# Editing a minibinder against tRNA-(Ms(2)io(6)a)-hydroxylase

The target is tRNA-(Ms(2)io(6)a)-hydroxylase.

Target sequence: MIKQQYADFATIENFLLCETPKQWIHKALANVELMLIDHAHCEMKAASSAMTYIYKHPDKYDLVTRMSKIAREELVHFEQVMRILKKRDIEYRAITASRYASQLIKAARTDKEGRFIDALIIGAYIEARSCERFAKIAPFLDEELQKFYNGLLESEKRHFTIYLHFAEKYSSVDIGKHIARIGEVEKELILSTDSEFRFHSGI

Starting binder sequence: QVSKEEAFKELKEAGKKFLKSLQEKRKKGEPQESLAKLQQETLKELVKELPKYDDLAAEVVELMEAMQAAKNGDDSALKAFIAR

All structures and binding changes described here are computed predictions, not measurements.

## 1. V47K/Q68K

Binder Val47, in helix 2, grazes target Leu29, and binder Gln68, in helix 3, grazes target Pro139 and Phe140. Both become lysine. Probably, V47K/Q68K leaves the binder holding the target far less tightly than the starting design does.

Lys47 hydrogen-bonds to the Phe140 backbone, and Lys68 rests against Pro139. However, binder Gln40 loses its hydrogen bond to the target Leu141 backbone, and binder Glu65 loses contact with Phe140. These losses may outweigh the gains, though neither edit can be blamed alone.

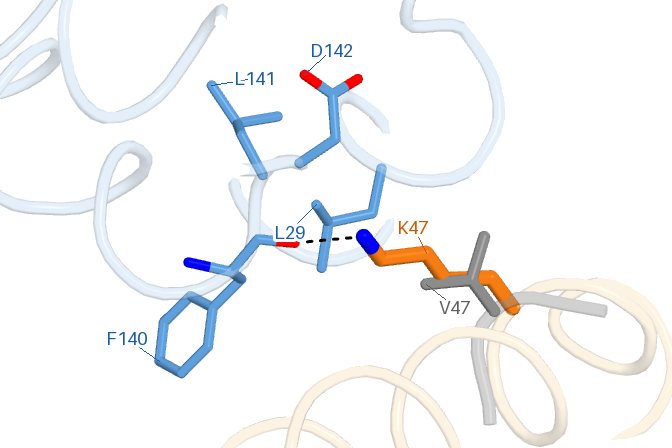
V47K beside target Leu29, Phe140, Leu141 and Asp142, with the old side chain gray, the new one orange and target residues blue. The close-ups each come from a single predicted structure, whose polar contacts are dashed; only those that persist from model to model count as bonds in the text.

## 2. V61A

Binder Val61, in helix 3, nestles against target Lys22, Ile25 and His26. The modeled complex suggests that V61A greatly loosens binding relative to the starting design.

The mutant cannot be placed reliably on the target. Alanine lacks valine's two branching methyl groups, so it probably leaves this spot underfilled.

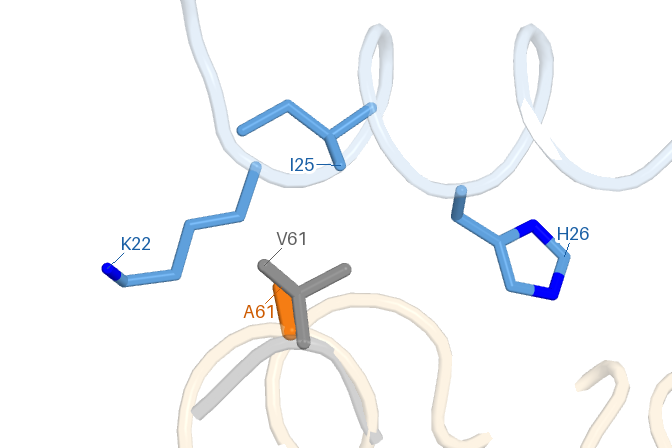
V61A, overlaid on the earlier design's pose, with target Lys22, Ile25 and His26.

## 3. V61I/Q68Y

Binder Val61, against target Lys22, Ile25 and His26, now gains a carbon, while Gln68, near target Pro139 and Phe140, becomes aromatic. Against the starting design, the prediction for V61I/Q68Y is much weaker binding.

Ile61 keeps all three neighbors, and Tyr68 lies against Pro139. Target His26 gains contact with binder Leu50 but loses it with Val60. Extra bulk may shift the helices, but either edit could be responsible.

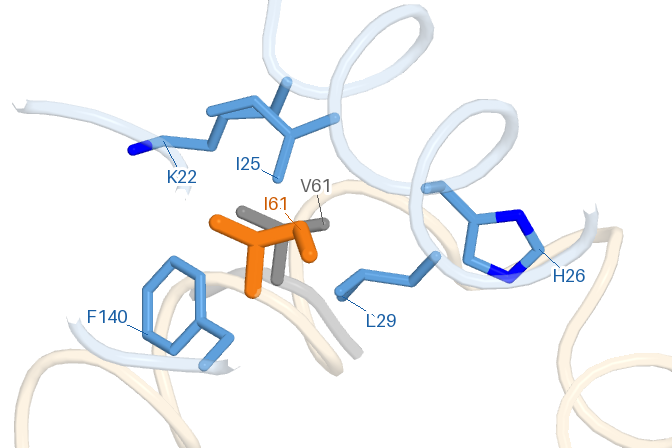
V61I with target Lys22, Ile25, His26, Leu29 and Phe140.

## 4. S21L/A57P

Binder Ser21, in helix 1, has no lasting contact with the target, whereas Ala57, in helix 3, sits against target Gln23 and His26. With S21L/A57P, the mutant is predicted to bind far less strongly than the starting design.

No dependable arrangement of the complex emerges. Proline lacks the backbone NH used in helical hydrogen bonds and may distort helix 3, although Leu21 could also contribute.

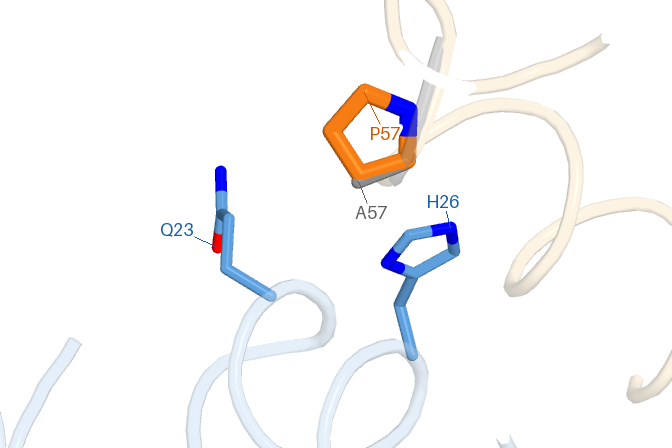
A57P, overlaid on the earlier design's pose, with target Gln23 and His26.

## 5. V47R/Q68N

Binder Val47, lightly touching target Leu29, becomes arginine, and Gln68, at the edge of target Pro139 and Phe140, shortens to asparagine. Under V47R/Q68N, interaction with the target is predicted to be favored. This becomes the best design so far.

Arg47 hydrogen-bonds to the Phe140 backbone, Asn68 remains only lightly engaged, and binder Gln40 gains contact with target Asp142. Lysine reached the same backbone in mutant 1, so that bond alone does not explain the gain. Arginine's broad guanidinium group, the smaller residue at 68, or both may help preserve the surrounding contacts.

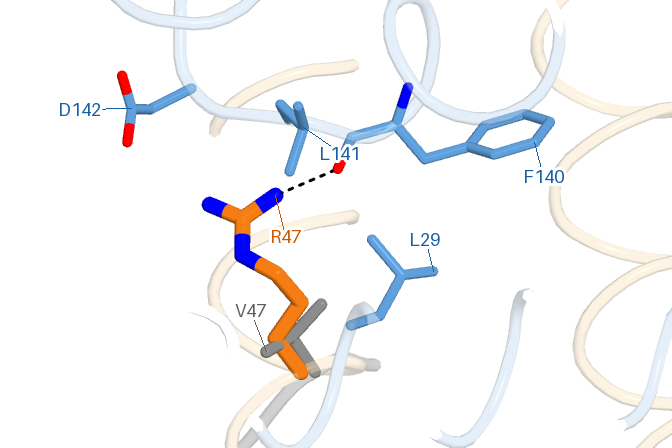
V47R with target Leu29, Phe140, Leu141 and Asp142.

## 6. A58S

Binder Ala58, in helix 3, touches target Lys22. The A58S mutant probably binds about as strongly as the best design so far, and the edit is not kept.

Ser58 makes the same contact. Its hydroxyl apparently costs little and adds little.

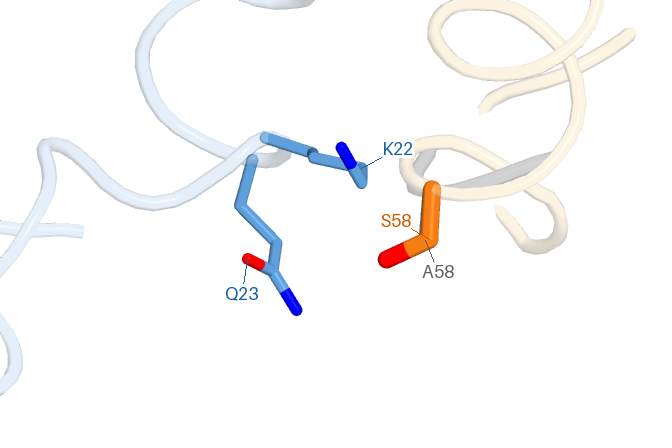
A58S with target Lys22 and Gln23.

## 7. V60S

Binder Val60, in helix 3, leans against target His26. Probably, V60S leaves the binder gripping the target more tightly. It joins V47R/Q68N in the best design so far.

Ser60 hydrogen-bonds to His26, as does Asp54 in a binder loop. Histidine's ring can both donate and accept hydrogen bonds. A small polar neighbor probably suits it better than valine and may also give Asp54 room to approach.

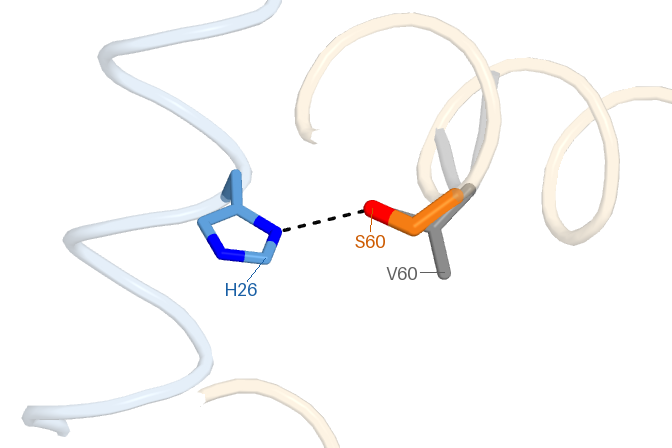
V60S with target His26.

## 8. Q39V/Q40K

In binder helix 2, Gln39 brushes target Pro139, while Gln40 hydrogen-bonds to the target Leu141 backbone and touches Asp142. The modeled complex suggests that Q39V/Q40K loosens binding relative to the best design so far.

Val39 makes no persistent contact. Lys40 trades glutamine's contacts for a salt bridge with target Glu143, and binder Leu43 comes away from target Phe140. An exposed salt bridge may be poor compensation, though the two edits are not separated.

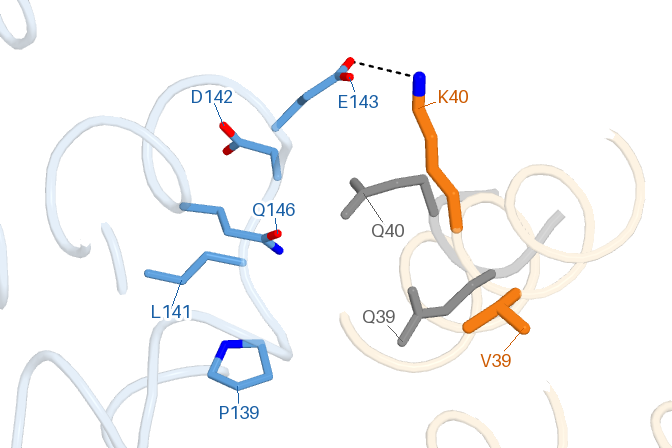
Q40K and Q39V with target Pro139, Leu141, Asp142, Glu143 and Gln146.

## 9. R47K/D54Q

Binder Arg47 hydrogen-bonds to the target Phe140 backbone and lies along Leu141, while Asp54 hydrogen-bonds to target His26. For R47K/D54Q versus the best design so far, the prediction is weaker binding.

Lys47 retains the backbone bond but loses the Leu141 contact, and Gln54 only skims His26. Each edit gives up an interaction, so either or both could account for the decline.

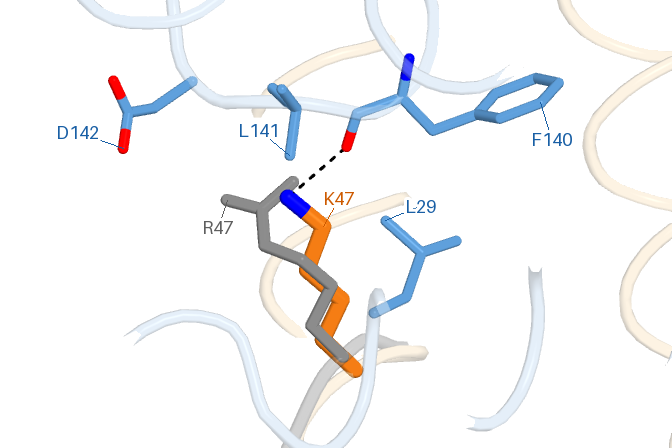
R47K with target Leu29, Phe140, Leu141 and Asp142.

## 10. Q40D/M64Y

Binder Gln40 engages the target Leu141 backbone and Asp142, and Met64, in helix 3, fits against target Leu29 and Phe140. With Q40D/M64Y, computed binding is far weaker than for the best design so far.

Asp40 makes only glancing contact with target Leu141, Asp142 and Glu143, while Tyr64 keeps methionine's partners. Binder Gln39 gains a hydrogen bond to the target Pro139 backbone, but Leu50 loses its backbone hydrogen bond to target His26, and Ala58 and Glu62 leave target Lys22. Aspartate may be repelled by its acidic neighbors, and the rigid tyrosine may displace helix 3.

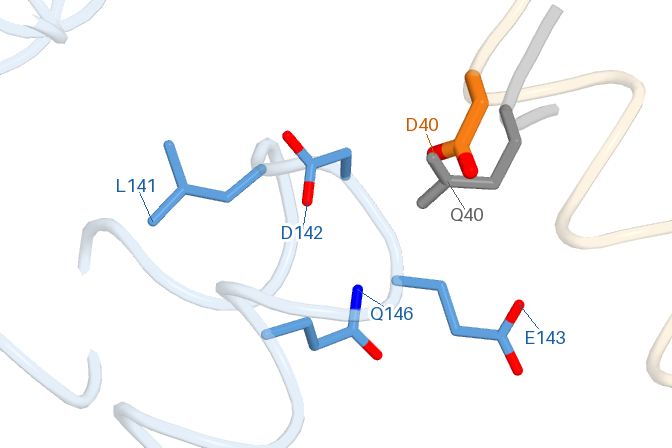
Q40D with target Leu141, Asp142, Glu143 and Gln146.

## 11. E65N

Binder Glu65, in helix 3, forms a salt bridge with target Lys22 and rests against Phe140. Under E65N, interaction with the target is expected to be strongly disfavored relative to the best design so far.

Shorter and uncharged, Asn65 loses the bridge and scarcely reaches Phe140. Binder Glu62 takes over the pairing with Lys22 without rescuing the mutant, suggesting that glutamate's reach and placement matter along with its charge.

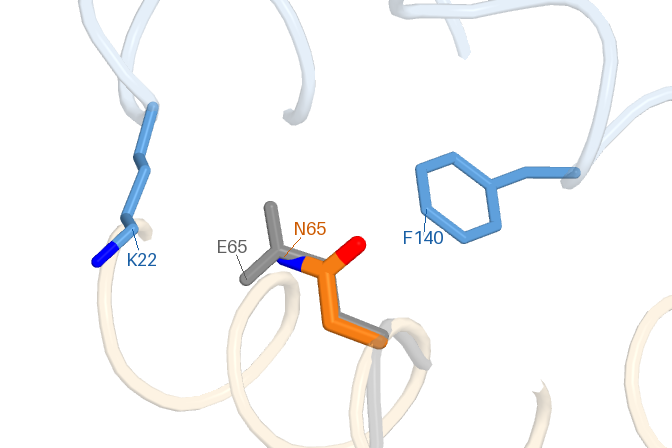
E65N with target Lys22 and Phe140.

## 12. L50F

Binder Leu50, in helix 2, sits against target His26, Leu29 and Ala30, and its backbone hydrogen-bonds to His26. The L50F mutant probably binds much less strongly than the best design so far.

Phe50 keeps the same neighbors, and binder Arg47 gains contact with Leu29, but the backbone bond disappears. The larger, flat ring may prevent the close approach that leucine allows.

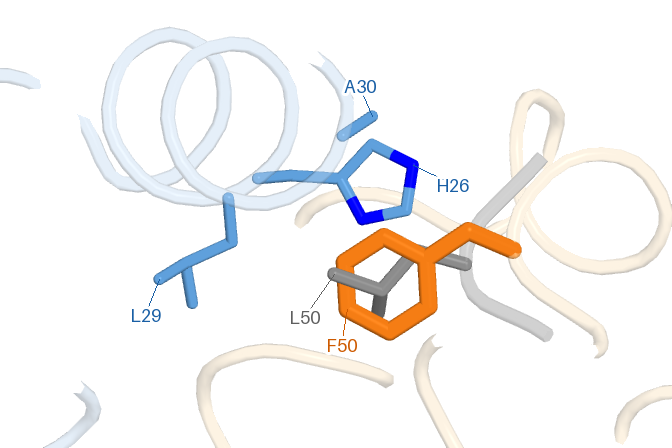
L50F with target His26, Leu29 and Ala30.

## 13. R47H/V61W

Binder Arg47 engages target Phe140 and Leu141, and Val61 sits among target Lys22, Ile25 and His26. Probably, R47H/V61W leaves the binder far less tightly bound than the best design so far.

The mutant's position on the target is uncertain. Histidine may be too short to replace arginine, and tryptophan too large for valine's space, but their effects cannot be told apart.

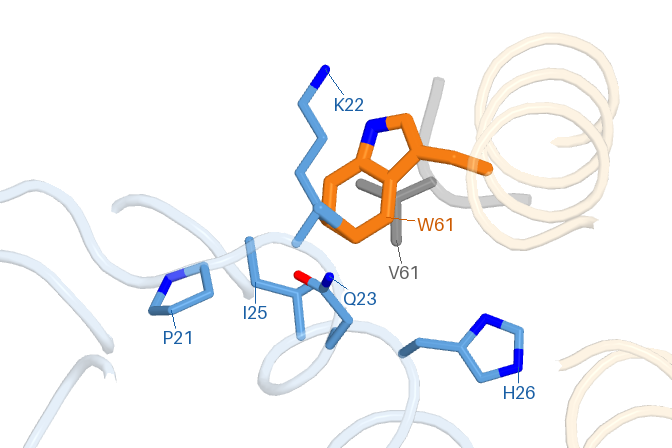
V61W with target Pro21, Lys22, Gln23, Ile25 and His26.

## 14. N68W

Binder Asn68 makes only faint contact with target Pro139 and Phe140. The modeled complex suggests that N68W loosens binding relative to the best design so far.

Trp68 settles against Pro139, and the contacts do not explain the decline. Lysine and tyrosine also met Pro139 in mutants predicted to be weaker, hinting that bulk here is unhelpful.

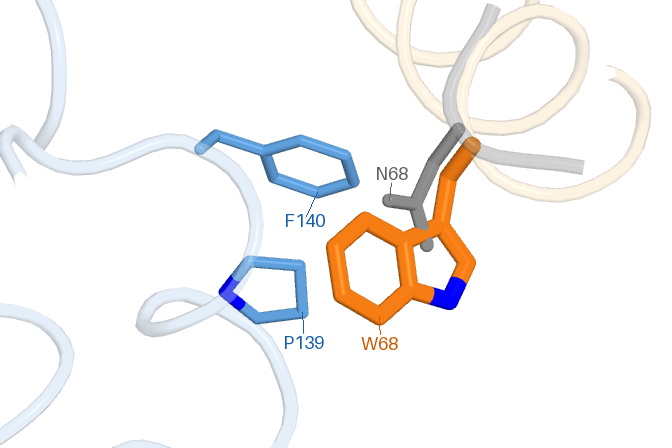
N68W with target Pro139 and Phe140.

## 15. L50Y/E65F

Binder Leu50 contacts target His26, Leu29 and Ala30, while Glu65 pairs with target Lys22 and touches Phe140. For L50Y/E65F versus the best design so far, the prediction is much weaker binding.

No trustworthy bound structure results. The mutant combines an aromatic ring at 50 with loss of the charge at 65, and both probably hurt, given mutants 11 and 12.

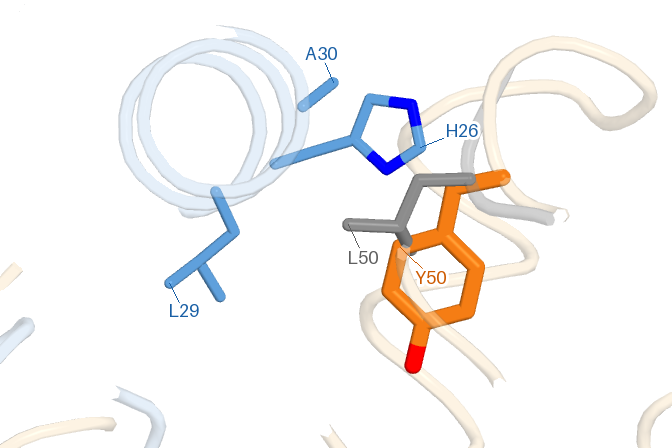
L50Y, overlaid on the earlier design's pose, with target His26, Leu29 and Ala30.

## The final design

The best design overall is mutant 7, carrying V47R/V60S/Q68N. Its interface is modeled with confidence, and it is predicted to bind far more strongly than the starting design.

Final binder sequence: QVSKEEAFKELKEAGKKFLKSLQEKRKKGEPQESLAKLQQETLKELRKELPKYDDLAAESVELMEAMNAAKNGDDSALKAFIAR

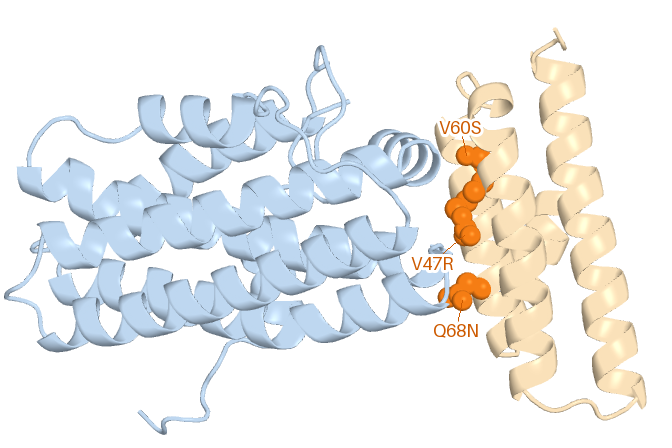
The final complex, with the target pale blue, the binder pale orange and side chains that differ from the start as orange spheres.

## What this target wants

The predictions favor binder helices 2 and 3 spanning two target patches, one from Lys22 to Ala30 and the other around Phe140. On the first, they favor closely fitting nonpolar side chains, Leu50 and Val61, with small residues at 57 and 58. Target His26 is best served by polar partners, Ser60 and Asp54, and target Lys22 by the long, acidic Glu65.

On the second patch, the predictions favor hydrogen bonds from binder Gln40 and Arg47 to the target backbone, nonpolar Leu43 and Met64 against Phe140, and a modest side chain such as asparagine at 68. Support for these choices is less direct, coming mostly from paired edits or modeled contacts.

Single edits argue against alanine at binder position 61, phenylalanine at 50, asparagine at 65 and tryptophan at 68. Paired edits also caution against enlarging 61, placing proline at 57, or putting a charge at 40. Throughout, a new contact is no guarantee of better predicted binding, especially when it displaces an existing one.